# Mutating a nanobody against a BrnT family toxin

The starting design is a 118-residue nanobody set against a bacterial BrnT family toxin, mainly through CDR2. Structures and changes in binding all come from computation, not measurement.

Target sequence: MDFEWDEKKELANKKKHGVSFLEASEVFADELSSCVRDPDHSDEEERFLLFGASLKGNFLVVSFTERLETIRIISARPMTRLERNTYEQ

Starting nanobody: QVQLQESGGGLVQAGGSLRLSCAASGTTVSKNAMGWYRQAPGKEREFVATILRIGLTAYADSVKGRFTISRDNAKNTVYLQMNSLKPEDTAVYYCAVVSERGDDAAYWGQGTQVTVSS

Co-folded model of the target and the binder:
């Protein structure tokens, strides 16, 4: 599974949320992850949100889209308290 | 030339189950995001479920927990298992190859009617 991202977006995301896209990519290996469609950002392409844990145990929400041979990571942030409560049920 | 043929629709009582099938030709279901959409009379076509190339699945809130999308790569076929059907699920259901560029889908099937009576 190969990942790609915009370097400037990753830097901005890390400054805003404290999450690198490398850590975000780890969520795709979480067997307990949950995927939902993101209708708010599907103007030009289908985007999805992946809810899961990184290897070091951070609960993240990863915005992504599929490309022909890669997964494009668009943004990543910690789950809110409400999201974590829903995810853990 | 991509062709998607849905089957398995019909009339069923509320609480019942149906399994829709989507046989694909001219494309490989495991190499694309595949989806199910539905359209009730007088309404816009709406998203139901998708299965991504990498195998993750996503569902509309209205069907989550009741519907399951799957694929059989050997048969080049996508399925929608619909359980606990409600009258509100009455619609024409369409199989689709999900577009990378936005817009609802790159290719559509002709649709199969699902009617859920109370």
């Amino acid at each position: 599974m190969d990942f790609e991202w915009d370097e400037k977006k990753e830097l901005a995301n890390k400054k805003k949320h404290g999450v690198s896209f490398l850590e975000a990519s780890e969520v795709f290996a979480d067997e307990l992850s949950s995927c939902v469609r993101d209708p708010d950002h599907s103007d030009e392409e289908e985007r999805f949100l992946l809810f899961g844990a990184s290897l070091k145990g951070n609960f993240l929400v990863v915005s992504f889209t599929e490309r022909l041979e890669t997964i494009r990571i668009i943004s990543a942030r910690p789950m809110t308290r409400l999201e974590r409560n829903t995810y853990e049920q | 030339q991509v062709q998607l043929q849905e089957s398995g629709g019909g009339l069923v009582q509320a609480g019942g189950s149906l399994r829709l099938s989507c046989a694909a030709s001219g494309t490989t279901v495991s190499k694309n995001a595949m989806g199910w959409y539905r359209q009730a009379p007088g309404k816009e076509r709406e998203f139901v479920a998708t299965i991504l190339r990498i195998g993750l699945t996503a569902y509309a809130d209205s069907v989550k927990g009741r519907f399951t999308i799957s694929r059989d790569n050997a048969k080049n076929t996508v399925y929608l298992q619909m359980n606990s059907l409600k009258p509100e699920d009455t619609a024409v259901y369409y199989c689709a190859v999900v577009s990378e560029r936005g817009d609802d889908a790159a290719y559509w099937g002709q649709g199969t009617q699902v009617t859920v009576s109370s």

Numbering runs sequentially along each chain, without an antibody scheme. The binder's Thr50, Leu52, Ile54, Leu56 and Ala58 cover a largely hydrophobic target surface including Phe28, Cys35, Phe48, Leu50, Phe64 and Ile71. Binder Arg53 hydrogen-bonds along the target's Glu66 to Thr70 stretch, framework Phe47 rests on target Arg37, and CDR3 reaches the acidic loop around target Glu44. Every mutation is in the binder, and each variant is built on the running best.

## Phenylalanine in place of Ile54, tyrosine in place of Ala58

Ile54 touches target Met1, Phe28 and Ile71, while Ala58 touches Cys35, Val36 and Phe48. Incorporating both aromatics is predicted to reduce affinity. Phe54 leaves Met1 and Phe28 for target Glu69 and Thr70, Tyr58 trades Val36 for Arg37, and binder Phe47 and Thr50 lose their contacts. The rings may be too bulky. The starting design stays.

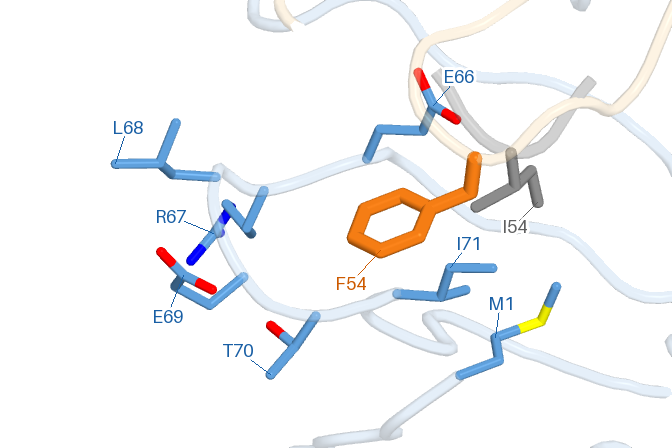
Phenylalanine in place of Ile54 near target Met1, Glu69 and Ile71, with the old side chain gray, the new orange and target residues blue. Throughout, dashed lines are the polar contacts of just the one model drawn; a bond that most other predictions lack is treated as absent in the text.

## Leucine in place of Thr50, asparagine in place of Gly102

Thr50 rests on target Phe48, and Gly102 shares a backbone hydrogen bond with target Glu44. Modelled against the target, this variant is a large regression from the running best. No reliable pose emerges, leaving the cause open, and both mutations are dropped.

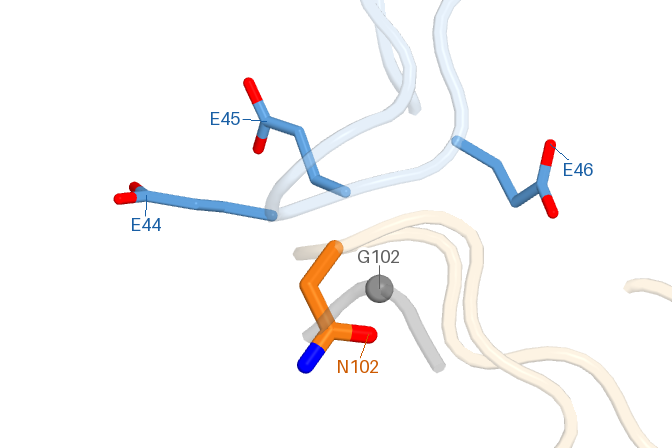
Asparagine in place of Gly102, overlaid on the earlier pose beside target Glu44, Glu45 and Glu46.

## Valine in place of Leu52, arginine in place of Thr57

Leu52 sits against target Phe48, Phe64 and Glu66, while Thr57 grazes Cys35. The computed call is far worse. The binder finds no convincing placement, and the pair is discarded. Valine may be too short to reach both rings, though the arginine could also be responsible.

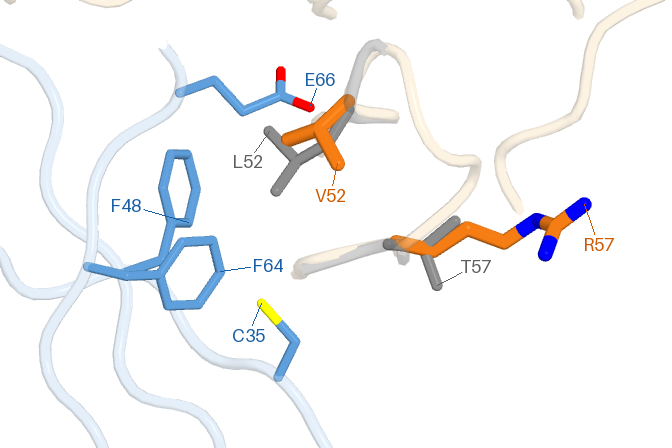
Valine in place of Leu52 and arginine in place of Thr57, overlaid on the earlier pose near target Cys35, Phe48 and Phe64.

## Leucine in place of Arg53

Arg53 donates hydrogen bonds to the target backbone at Arg67, Leu68 and Thr70, and its own backbone bonds to Glu66. Compared with the running best, leucine produces much looser predicted binding. The pose becomes uncertain, plausibly because a hydrocarbon side chain cannot bond to those carbonyls. Arg53 stays.

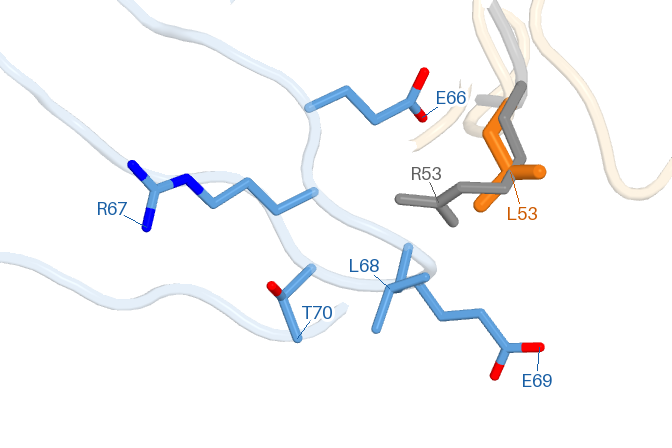
Leucine in place of Arg53 beside target Glu66 through Thr70.

## Arginine in place of Ala33

Ala33, in CDR1, only brushes target Glu66. With arginine engineered in, the target is expected to find the binder a tighter partner. Arg33 forms a salt bridge with target Glu46 and lies against Phe48, although binder Val98 loses Glu46 and Arg53 loses Thr70. A long cation probably suits this spot, where acids border an aromatic ring. This becomes the running best.

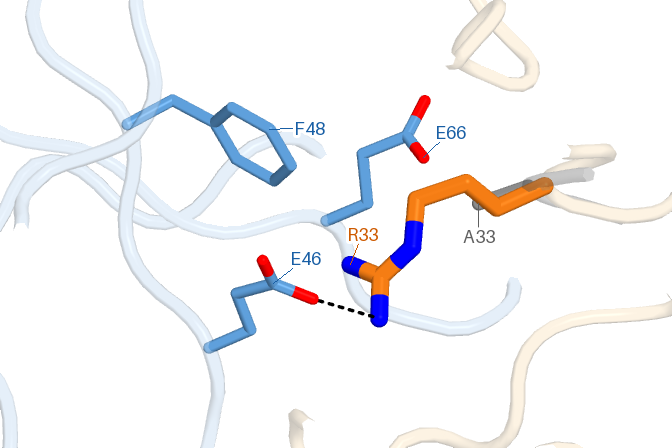
Arginine in place of Ala33 among target Glu46, Phe48 and Glu66.

## Tyrosine in place of Arg53, valine in place of Thr57

Arg53 now leans on target Glu66 and bonds to the backbone of Arg67, and Thr57 skims Cys35. Incorporating the pair lowers predicted affinity. Tyr53 keeps its backbone bond to Glu66 and meets target Glu69, but the Arg67 bond disappears. Val57 is as peripheral as threonine, so position 53 is the likelier cause. Neither is kept.

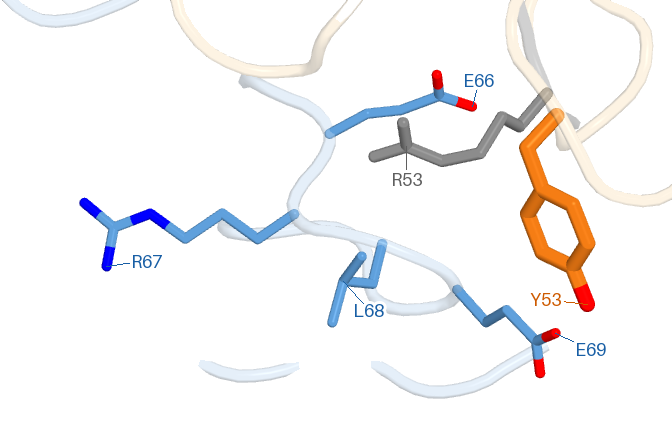
Tyrosine in place of Arg53 alongside target Glu66, Arg67 and Glu69.

## Asparagine in place of Arg33, tyrosine in place of Ile54

Arg33 pairs with target Glu46, and Ile54 nestles among Met1, Phe28 and Ile71. The prediction is a steep regression from the running best, which stands. There is no dependable pose to inspect, but lost charge, added bulk or both could be responsible.

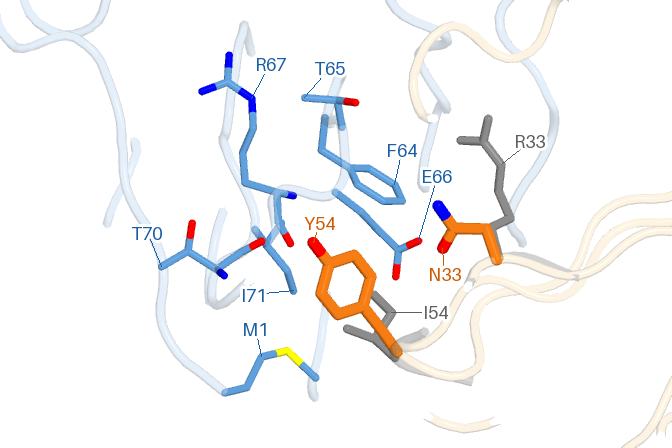
Asparagine in place of Arg33 and tyrosine in place of Ile54, overlaid on the earlier pose near target Met1, Glu66 and Ile71.

## Valine in place of Leu52, glutamine in place of Asp103

Leu52 contacts target Phe48, Phe64 and Glu66, whereas Asp103 has no lasting partner. The modelled call is much worse, and the variant is set aside. Again no clear pose forms. Valine accompanying this result twice, with different companions, suggests that leucine's reach matters.

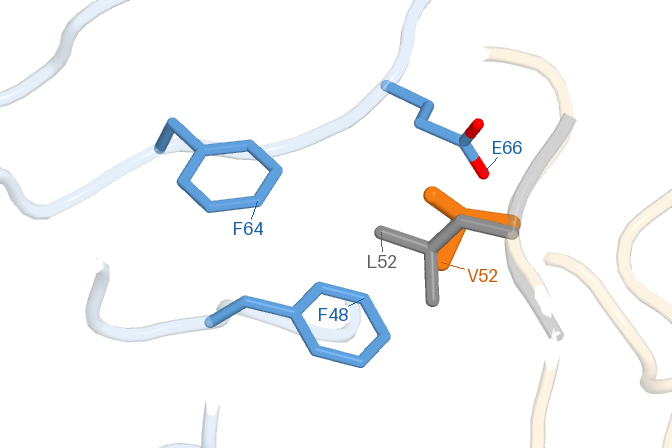
Valine in place of Leu52 facing target Phe48, Phe64 and Glu66.

## Serine in place of Arg53, leucine in place of Ile54

Both original residues bond to target Glu66 through their backbones, with Arg53 also holding Arg67 and Ile54 touching Phe28 and Ile71. These mutations produce far looser computed binding than the running best and are dropped. The placement is unresolved. Serine probably cannot span arginine's distance, and leucine's different branching may contribute.

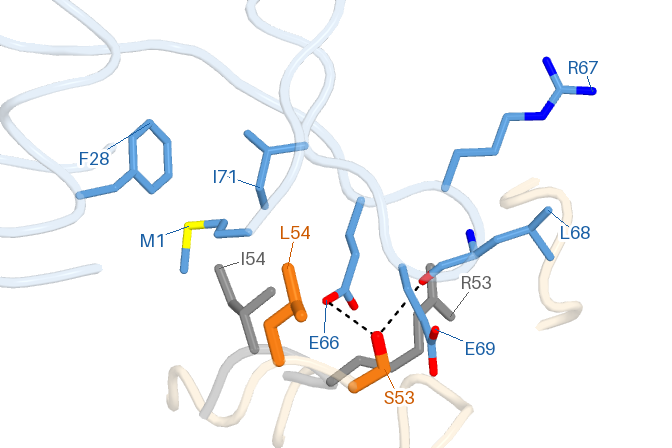
Serine in place of Arg53 and leucine in place of Ile54 near target Phe28, Glu66, Arg67 and Ile71.

## Aspartate in place of Glu100

In the running best, Glu100 lies just within reach of target Glu45 and Glu46. With aspartate, the target should find an essentially unchanged partner, by prediction. Asp100 also makes only glancing contacts, which may explain why length matters little. Glu100 remains.

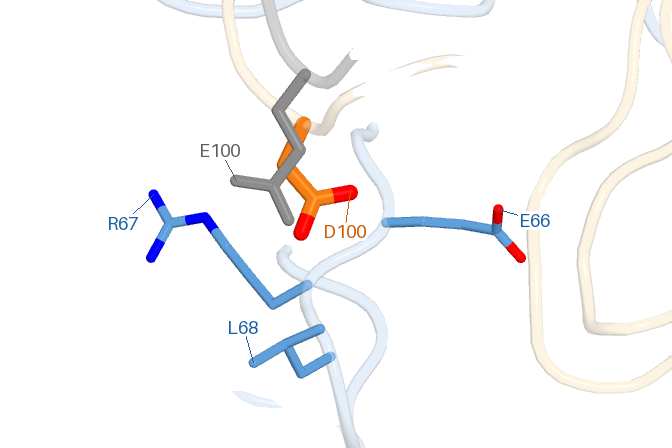
Aspartate in place of Glu100, with target Glu66, Arg67 and Leu68.

## Aspartate in place of Thr50, phenylalanine in place of Leu52

Thr50 now only grazes target Phe48, while Leu52 presses on Phe48 and Phe64. Incorporating both is expected to cut affinity sharply. No settled pose results, and neither carries forward. A charge beside this hydrophobic patch could be costly, as could a ring crowding it.

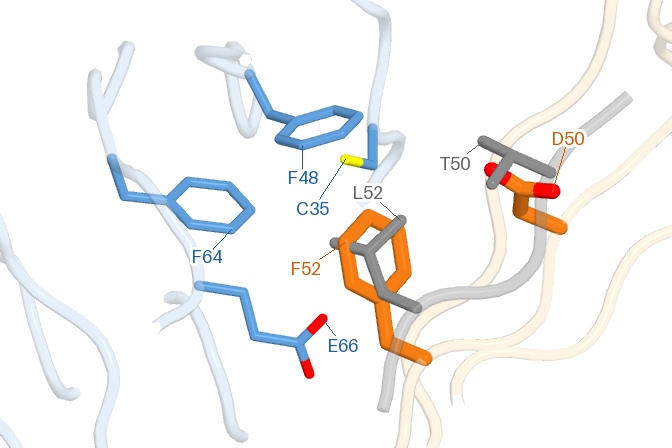
Aspartate in place of Thr50 and phenylalanine in place of Leu52 near target Phe48, Phe64 and Glu66.

## Lysine in place of Arg53, aspartate in place of Ala58

Arg53 engages target Glu66 and Arg67, and Ala58 touches Val36. In the model, this is a major regression, so the running best holds. With no trustworthy pose, the causes cannot be separated: lysine lacks arginine's broad array of hydrogen-bond donors, and aspartate puts charge against a nonpolar surface.

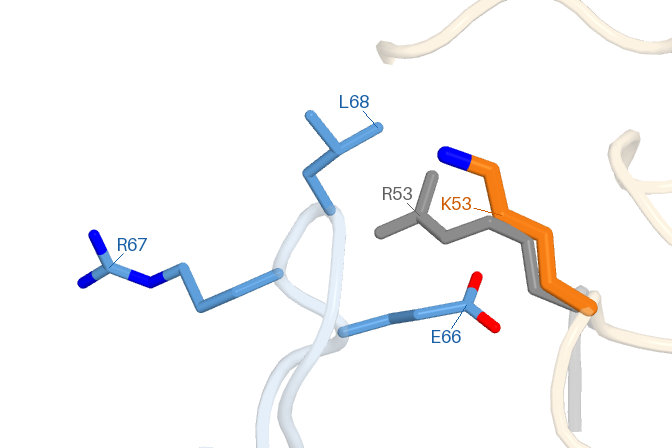
Lysine in place of Arg53 next to target Glu66, Arg67 and Leu68.

## Proline in place of Thr28, proline in place of Gly102

Binder Thr28 makes no persistent contact, and Gly102 now only skirts target Asp43 and Glu46. The predicted call is far better. Pro102 settles against target Asp43, Glu45 and Glu46, binder Glu100 gains a backbone bond with Glu46, and Arg101 meets Glu44. Arg33 gains a salt bridge with target Glu66. Proline may stiffen CDR3 in a fitting shape, though Pro28, still away from the target, could help indirectly. Both join the running best.

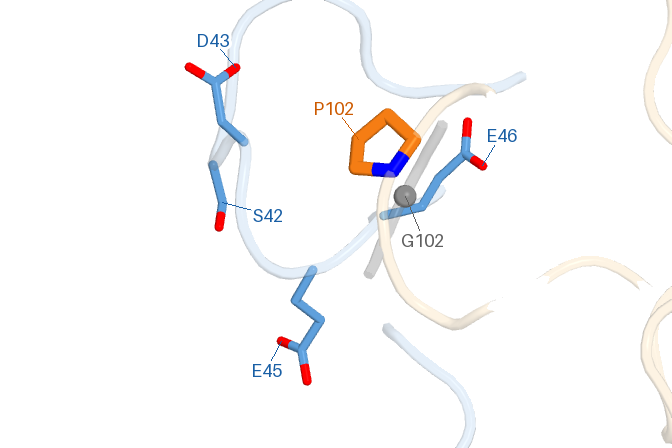
Proline in place of Gly102 by target Ser42, Asp43, Glu45 and Glu46.

## Threonine in place of Ala58, aspartate in place of Glu100

Ala58 touches target Val36, and Glu100 bonds to Glu46 backbone to backbone. The pair produces about equivalent modelled binding and is not adopted. Thr58 adds target Cys35 and Phe48, Asp100 preserves the backbone bond, and binder Arg53 gains a salt bridge with Glu66. These extra contacts do not explain the flat result.

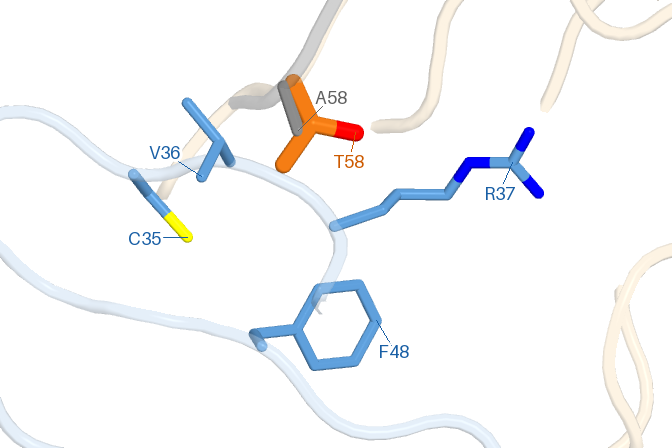
Threonine in place of Ala58 near target Cys35, Val36, Arg37 and Phe48.

## Tyrosine in place of Leu52, tyrosine in place of Ala58

Leu52 lies on target Phe48, Phe64 and Glu66, and Ala58 on Val36. Given both tyrosines, the target is predicted to find a much looser partner. No credible pose remains, and the running best is unchanged. Tyr58 kept a pose earlier, which points tentatively to crowding at position 52.

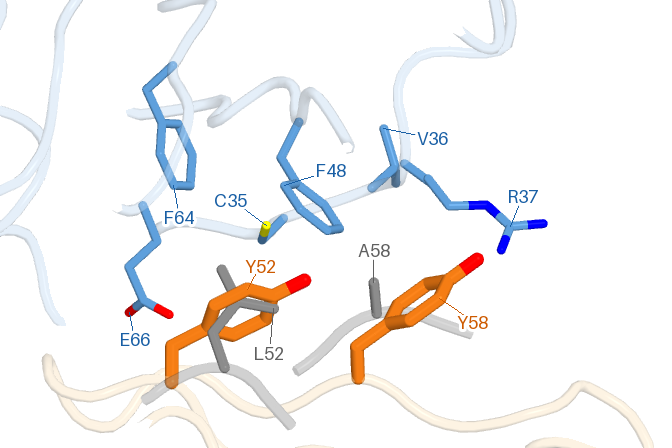
Tyrosines in place of Leu52 and Ala58 near target Val36, Phe48 and Phe64.

## Threonine in place of Ala58, threonine in place of Ser99

Ala58 contacts target Val36, while Ser99 has no steady partner. Incorporating both threonines is predicted to boost affinity, and both are kept. Thr58 spreads across target Cys35, Val36, Arg37 and Phe48, Thr99 stays clear of the target, and binder Pro102 loses Glu45. Thr58 may fill spare room, but it brought no gain alongside Asp100, so the credit belongs to the pair.

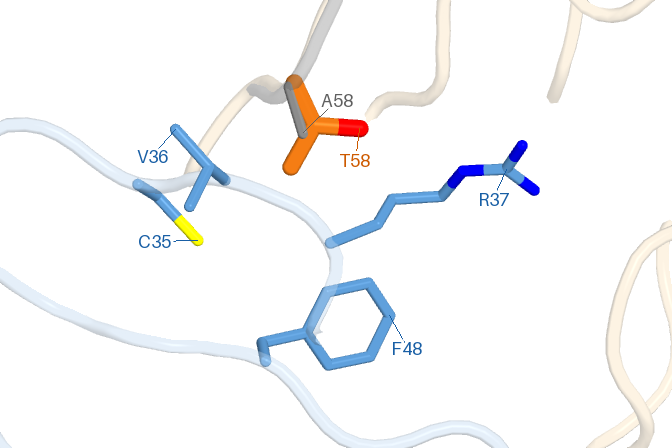
Threonine in place of Ala58 against target Cys35, Val36, Arg37 and Phe48.

## The resulting design

The best design overall carries Pro28, Arg33, Thr58, Thr99 and Pro102. Its interface is confidently modelled, and its predicted binding is far better than the start's.

Final nanobody: QVQLQESGGGLVQAGGSLRLSCAASGTPVSKNRMGWYRQAPGKEREFVATILRIGLTTYADSVKGRFTISRDNAKNTVYLQMNSLKPEDTAVYYCAVVTERPDDAAYWGQGTQVTVSS

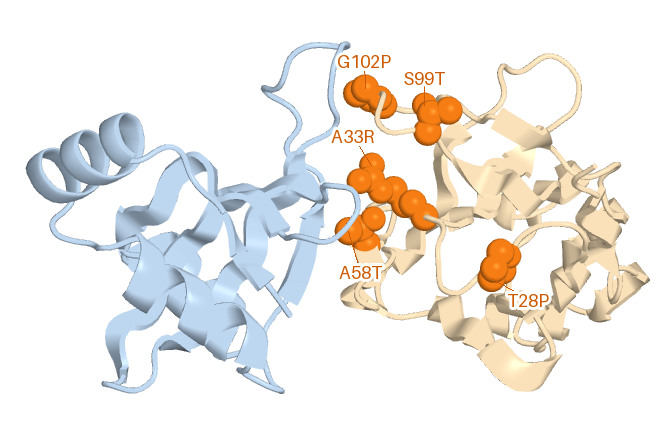
The final complex, with the target pale blue, the binder pale orange and the changed side chains as orange spheres.

## What this target wants

The predictions favor medium aliphatic side chains at the center: binder Leu52, Ile54 and Leu56 over target Phe28, Phe48, Phe64 and Ile71. Beside them, a small residue such as Thr58 suits the target's Cys35 to Arg37 strand, where binder Phe47 and Asp103 also engage Arg37.

Around target Glu66, they favor arginine at binder position 33 for a salt bridge and at 53 for bonding to the target backbone. At the acidic loop, they favor Pro102 (tested only with Pro28) and backbone hydrogen bonds, with either acid tolerated at position 100.

They disfavor replacing Arg53, resizing Leu52, aromatics at 54 or 58, and aspartate at 50 or 58. Only the Arg53 warning rests on an isolated mutation, so the others are less certain.